# Nanobody variants against a DUF4296 domain-containing protein

The target is a DUF4296 domain-containing protein from Sphingobacteriaceae: MKHIFILLLSIFMLTACRRHAAPEGILEEKQMVEVLTDLSVVDGYMATLLYSDTLRIQGKNYYATVYKNHNTSKAVFDKSMKYYSLQPVLLDSMYSKVSKRLEAKEKRLNKIYELEQRKKTLVK

The starting nanobody, numbered sequentially along its chain, is: QLQLVESGGGLVQAGGSLRLSCTASGSTKVMGWFRQGPGKEREFVAVIPIPLDRTYYVDSVKGRFTISRDNAKNTLYLQMNSLKSEDTAVYYCAAVASREDITAYWGKGTRVTVSS

Predicted starting complex, target first:
Amino acid sequence: MKHIFILLLSIFMLTACRRHAAPEGILEEKQMVEVLTDLSVVDGYMATLLYSDTLRIQGKNYYATVYKNHNTSKAVFDKSMKYYSLQPVLLDSMYSKVSKRLEAKEKRLNKIYELEQRKKTLVK
Amino acid sequence: QLQLVESGGGLVQAGGSLRLSCTASGSTKVMGWFRQGPGKEREFVAVIPIPLDRTYYVDSVKGRFTISRDNAKNTLYLQMNSLKSEDTAVYYCAAVASREDITAYWGKGTRVTVSS
Repeated sequence: MKHIFILLLSIFMLTACRRHAAPEGILEEKQMVEVLTDLSVVDGYMATLLYSDTLRIQGKNYYATVYKNHNTSKAVFDKSMKYYSLQPVLLDSMYSKVSKRLEAKEKRLNKIYELEQRKKTLVK
Repeated sequence: QLQLVESGGGLVQAGGSLRLSCTASGSTKVMGWFRQGPGKEREFVAVIPIPLDRTYYVDSVKGRFTISRDNAKNTLYLQMNSLKSEDTAVYYCAAVASREDITAYWGKGTRVTVSS
């Protein structure tokens, strides 16, 4: 009885995971959000380089670094983006999470800057 | 080949407001505004990566300028409030079409003159 109940719970947990799992070859939602966040950081950096072809060519390599850091590839990302683009409500939710992550990164940088300024004032 | 057309420039008194528009002939990944004042080099003003609502501004315009985009119209906006004489410049729209095609495309610019 106890072992059968534990087995049934295990089966239910696996079934629940499968209902939320992305298809084979598609990034899971959380990983997709993380990759999109880092790609968006690079997009913002690249946008400041619109004046220089040389710097944009060098900066393009940062996209490859994003894929490597997340143990994925451009091909897997492109396939995943196509998959999620057919689910507009889900994709909007994912971009909302990306925006919150980017906002948190900016707040962290502003806090570090504020602390460095206080440090300079105290040392004078 | 991506084409960008700016509009909305003009003469305005200090403290006033203007709204610039830029329409792209096709899809873009990143769009932004740059400006070139008299005797100055072209400088970054604001940028918006697509499809995010995350924006970046040069410090001198923060709190006064707002960049936004209408994805359905492929149109970029710059709302400029509390204008100062130092905002006088030709304002350029710029874009990159994708992460793969990193060619920078530029509009011809629209002149903004802020009088004292």

Every structure and binding outcome here comes from computation rather than experiment.

## R54V

Which label fits R54V: beneficial, detrimental or neutral?

Prediction: Detrimental. In the starting design, binder R54 rests against target L102 and forms a salt bridge with target E106. Valine is short and uncharged, so it probably cannot do either job, though the variant yields no reliable pose to check. The starting design remains the baseline.

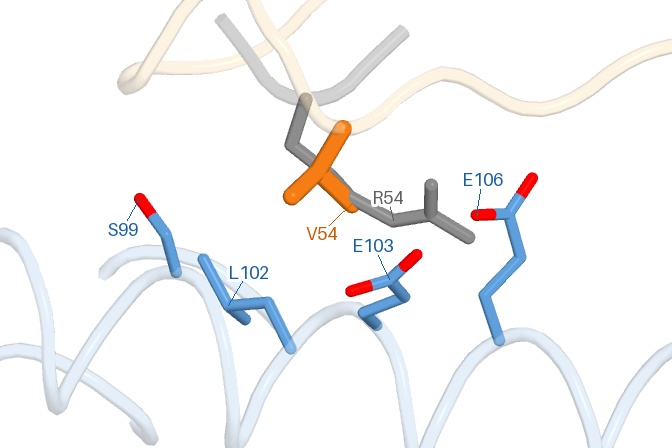
R54V, with the old side chain in gray, the new one in orange, and target S99, L102, E103 and E106 in blue. Throughout, dashed lines are the polar contacts of just the one model drawn; the text follows the consensus of the predictions, so the two can differ.

## P49I

Does P49I enhance binding to the target?

Prediction: Yes, by a wide margin. Binder P49 only grazes target D43 and G44, whereas isoleucine packs against D43. Binder Y56 also gains contact with target E106, and binder A104 with target R56. The larger side chain may fill a gap, and removing proline may let the backbone settle. P49I joins the baseline.

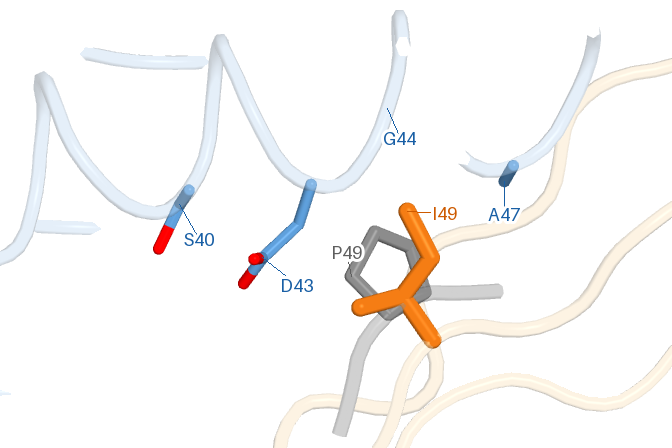
P49I beside target S40, D43, G44 and A47.

## R99T

Is binding better after R99T, or not?

Prediction: No, it is far worse. Binder R99 lies against target L39 and Y63 and pairs its charge with target D43. Threonine has neither the length nor the charge, a likely reason for the loss, although its placement is too uncertain to interpret. The baseline keeps R99.

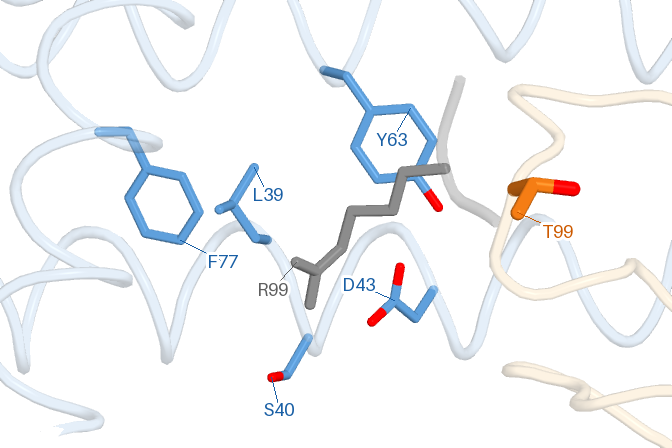
R99T laid onto the baseline pose, near target L39, D43, Y63 and F77.

## R54K

Is R54K likely to strengthen binding?

Prediction: No, it probably weakens it. Lysine preserves the salt bridge to target E106 but gives up arginine's packing against target L102. Elsewhere, binder K29 loses its salt bridge to target D43. Positive charge alone seems insufficient at position 54, and the baseline stands.

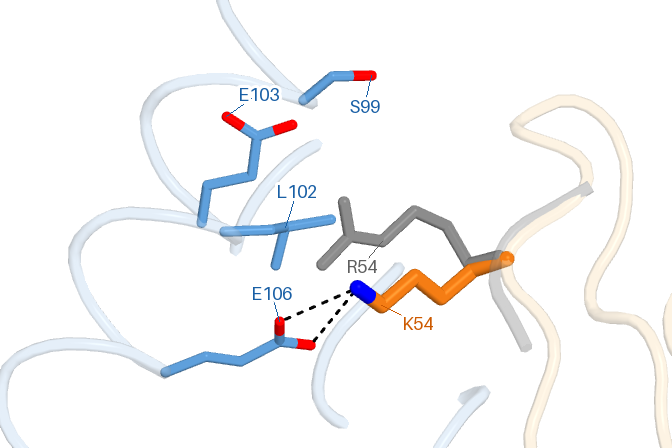
R54K with target S99, L102, E103 and E106.

## R99K

Is R99K beneficial, detrimental or neutral?

Prediction: Strongly detrimental. Lysine keeps the charge, yet no dependable pose emerges. Arginine's longer reach and flat guanidinium tip may be what let it engage target D43 while lying against target L39 and Y63. The mutation is dropped.

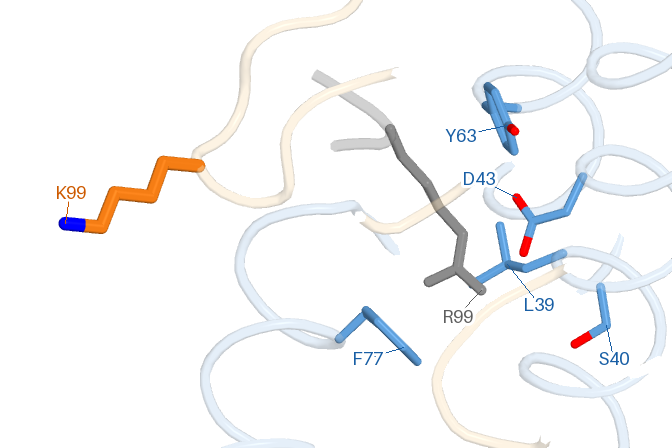
R99K overlaid on the baseline pose, with target L39, D43, Y63 and F77.

## K29R + I102L

Does the K29R + I102L variant enhance binding?

Prediction: Yes, it does. Binder K29 forms a salt bridge with target D43, which R29 merely brushes. Binder I102 contacts target M46, R56, I57 and K60, with a backbone hydrogen bond to R56, while L102 packs against target R56, G59 and Y63. Binder Y56 and A104 lose packing as well.

With so much lost, the contacts do not readily explain the gain. Leucine may fit better beside target Y63, but neither mutation is tested alone. Both enter the baseline.

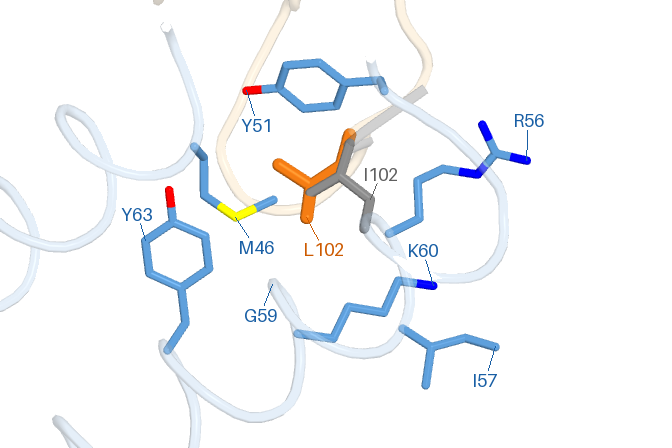
I102L among target M46, R56, I57, G59, K60 and Y63.

## Y56Q + R99W

Is binding better after Y56Q + R99W?

Prediction: No, it is much worse. Binder Y56 skims target G44 and T48, and glutamine makes no lasting contact. Binder W99 retains target L39 and Y63 and adds F77, but forfeits the D43 salt bridge. Binder V30 and F34 gain packing, while I49 and L102 lose some. The missing salt bridge is a plausible cause, though Y56Q may contribute. Neither mutation is kept.

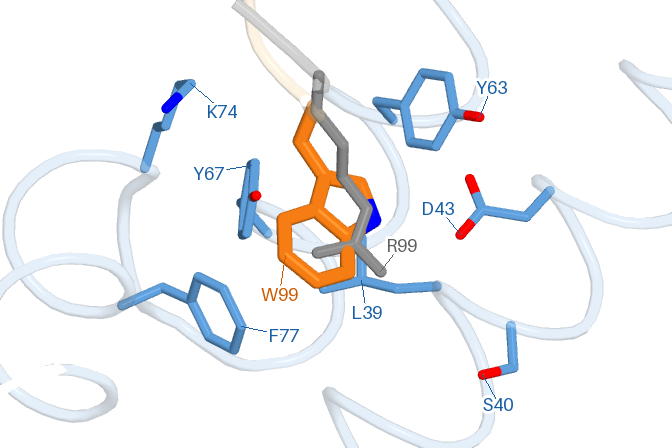
R99W with target L39, D43, Y63 and F77.

## R54L

Is R54L likely to tighten binding?

Prediction: No, it probably loosens it. In the current baseline, binder R54 hydrogen-bonds to the backbone of target S40 and leans on target L102. Leucine keeps the packing, but its side chain cannot donate a hydrogen bond, which suggests that the polar contact matters too. R54 stays.

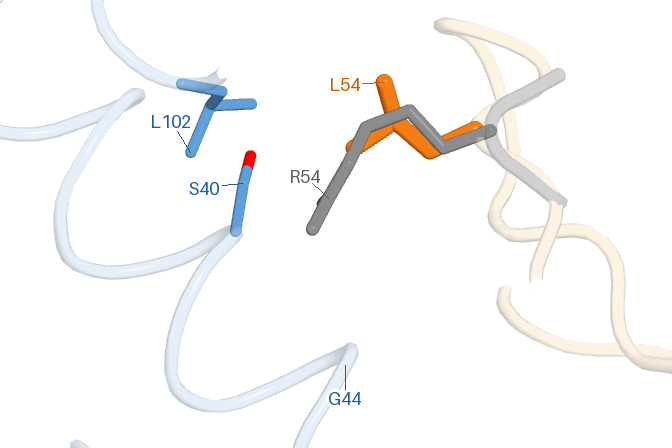
R54L near target S40, G44 and L102.

## T103Y

Which label suits T103Y: beneficial, detrimental or neutral?

Prediction: Detrimental, and severely so. Binder T103 makes only glancing contact with target R56, and the variant cannot be placed with confidence, so the contacts leave this result unexplained. A bulky ring might crowd the interface or reshape the binder's loop. The baseline is unchanged.

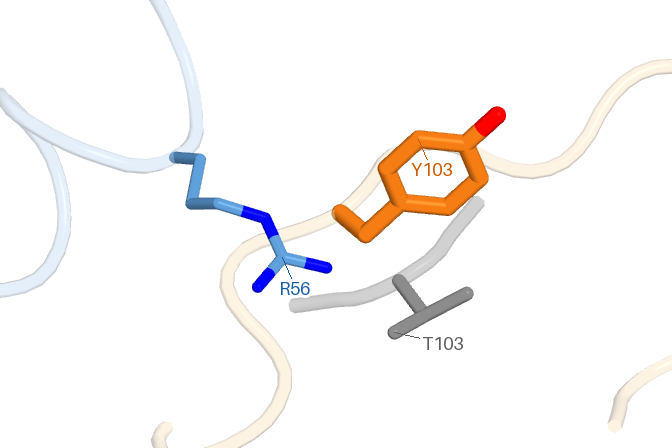
T103Y next to target R56.

## R29H

Does R29H enhance binding?

Prediction: No, binding is essentially unaltered. Histidine makes a hydrogen bond to target D43, which arginine hardly reaches, while binder L52 loses contact with target V98. These changes may offset each other, or position 29 may simply be tolerant. The baseline retains R29.

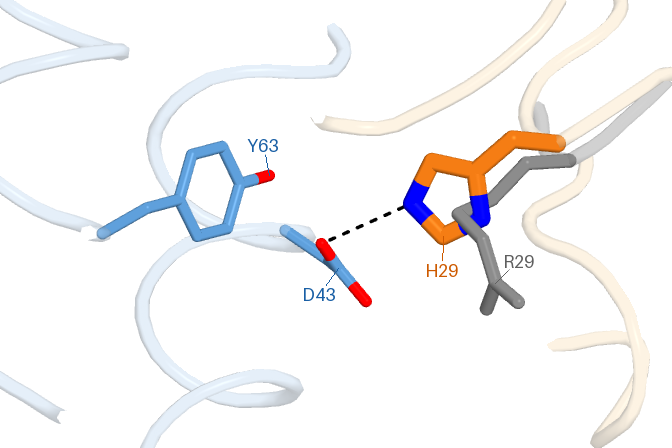
R29H beside target D43 and Y63.

## L102F

Is binding better after L102F, or not?

Prediction: No, it is worse. Phenylalanine keeps leucine's contacts with target R56 and Y63, trades target G59 for K60, and adds a backbone hydrogen bond to R56. Binder F34 and V96 gain packing too. None of this accounts for the decline, though the rigid ring may fit less comfortably than leucine. L102 stays.

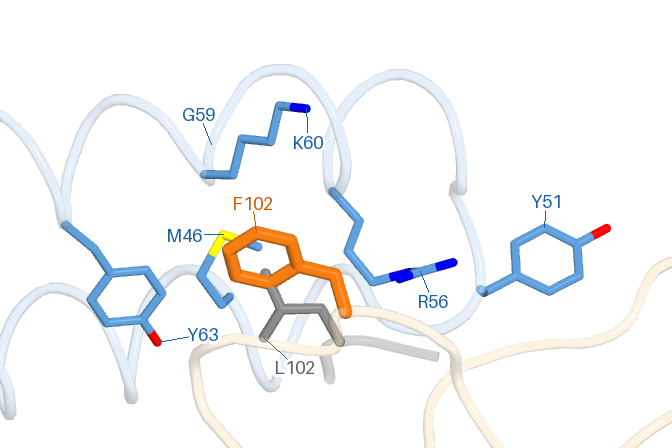
L102F among target R56, G59, K60 and Y63.

## I49V + L102G

Is I49V + L102G likely to strengthen binding?

Prediction: No, it probably weakens it greatly. Binder V49 still meets target D43 but loses isoleucine's contact with target A47. Binder G102 makes a backbone hydrogen bond to target R56, but leucine's packing against target R56, G59 and Y63 disappears. New contacts from binder F34, V96 and W106 apparently cannot make up for the lost hydrophobic bulk. Either mutation could be responsible, and both are set aside.

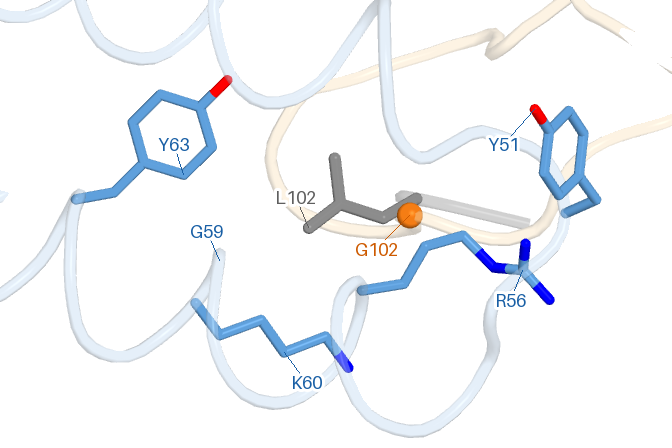
L102G with target Y51, R56, G59, K60 and Y63.

## R54Q

Is R54Q beneficial, detrimental or neutral?

Prediction: Detrimental. Glutamine still touches target L102, but despite being polar it misses the hydrogen bond to the backbone of target S40. Valine, lysine, leucine and glutamine all fall short, suggesting that arginine best combines packing with a far-reaching polar tip. The baseline holds.

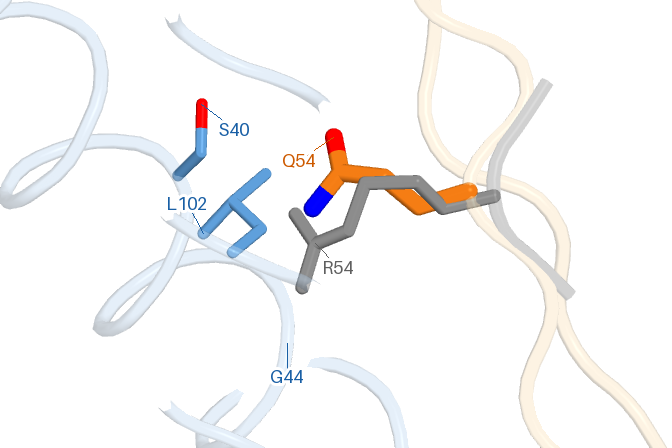
R54Q near target S40, G44 and L102.

## E100I

Does the E100I variant enhance binding?

Prediction: No, it reduces binding sharply. Binder E100 packs against target K74 and forms a salt bridge with it, while sitting near the like charge of target D78. Isoleucine keeps only the packing, and binder F34 gains contact with target Y51. The attraction to K74 appears to outweigh any repulsion from D78, and E100 remains.

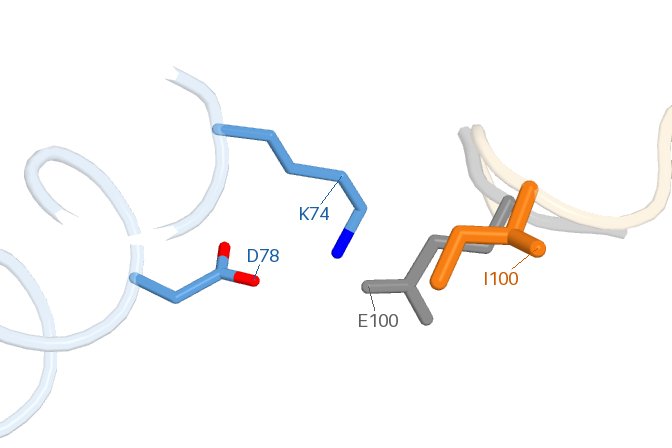
E100I beside target K74 and D78.

## R99M

Is binding better after R99M?

Prediction: No, it is far worse. Methionine touches target D43 without pairing with its charge, and loses arginine's contacts with target L39 and Y63. Neighboring binder E100 also stops packing against target K74, although binder V96 picks up target L50. A long, flexible side chain seems no substitute for arginine's shape and charge together. R99 is retained.

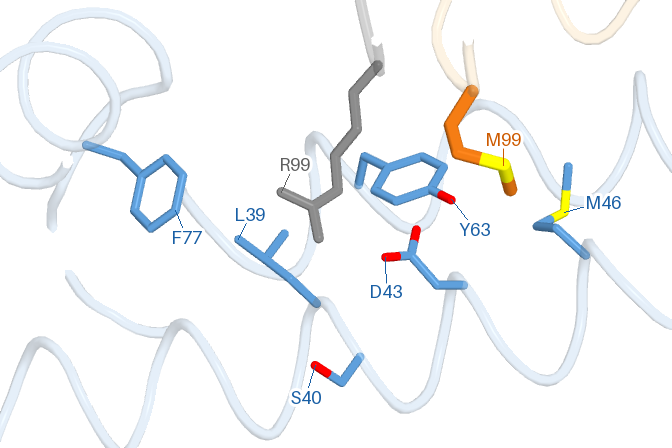
R99M with target L39, D43, M46, Y63 and F77.

## V30I

Is V30I likely to strengthen binding?

Prediction: Yes, likely. Binder V30 contacts only target A47, whereas isoleucine spans target M46, A47 and L50. Its extra carbon plausibly covers this hydrophobic patch better. The pose also shifts, bringing binder R29 against target D43 and binder F44 against target Y113 and Q117, so the benefit may not be purely local. V30I joins the baseline.

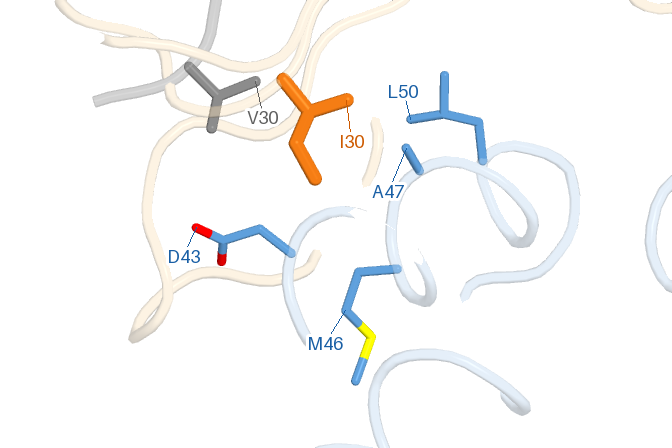
V30I beside target D43, M46, A47 and L50.

## I30Y + P51I

Which label fits I30Y + P51I: beneficial, detrimental or neutral?

Prediction: Strongly detrimental. Binder Y30 keeps isoleucine's contacts and adds target D43, while binder I51 meets target Y95 as proline does. Binder F34 and F44 gain contacts around target T48, but F44 leaves target Y113 and Q117, and binder R29 no longer packs against D43. Tyrosine's bulk or the loss of proline's rigidity could unsettle the fit, and this variant cannot separate the two. Neither is carried forward.

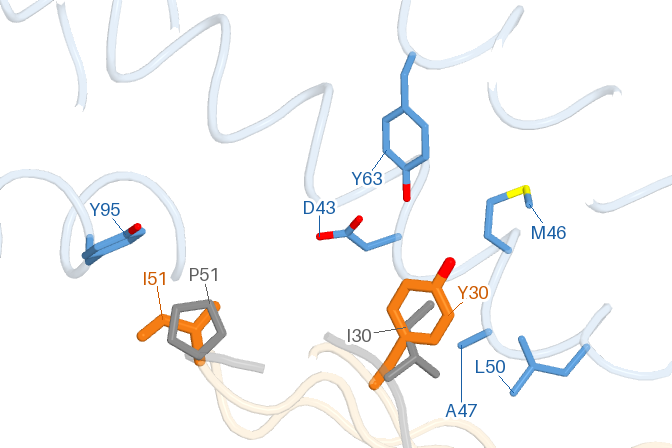
I30Y + P51I with target D43, M46, A47, L50 and Y95.

## The final design

The best design overall is K29R + V30I + P49I + I102L. It is predicted to bind far better than the start, and its interface is modelled with confidence.

Its sequence is: QLQLVESGGGLVQAGGSLRLSCTASGSTRIMGWFRQGPGKEREFVAVIIIPLDRTYYVDSVKGRFTISRDNAKNTLYLQMNSLKSEDTAVYYCAAVASREDLTAYWGKGTRVTVSS

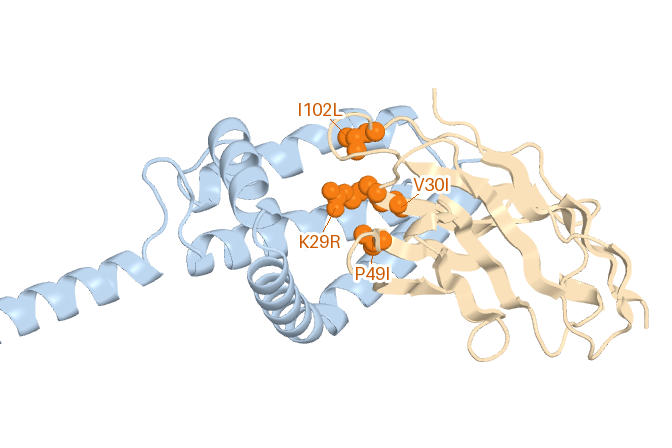
The final complex, with the target in pale blue, the binder in pale orange, and side chains that differ from the start as orange spheres.

## What this target wants

The predictions favor specific charged side chains. Binder R99 pairs with target D43 while packing against target L39 and Y63, and binder E100 pairs with target K74. Binder R54 combines a polar contact with packing against target L102. Even lysine is a poor replacement for either arginine, whereas binder position 29 accepts arginine and histidine about equally.

They also favor medium-sized aliphatic side chains against the target's helices: binder I30 over target M46, A47 and the adjoining loop residue L50, and binder I49 against target D43 and A47. At binder position 102, beside target R56 and Y63, leucine fares better than phenylalanine.

The modelled results argue against giving up the salt bridges at binder positions 99 and 100, or placing tyrosine at 103. With less certainty about the individual mutations, they also discourage shrinking positions 49 and 102 together, and combining I30Y with P51I. Extra contacts alone are a poor guide here, and the predictions favor side chains whose size and charge match their own patch of the target.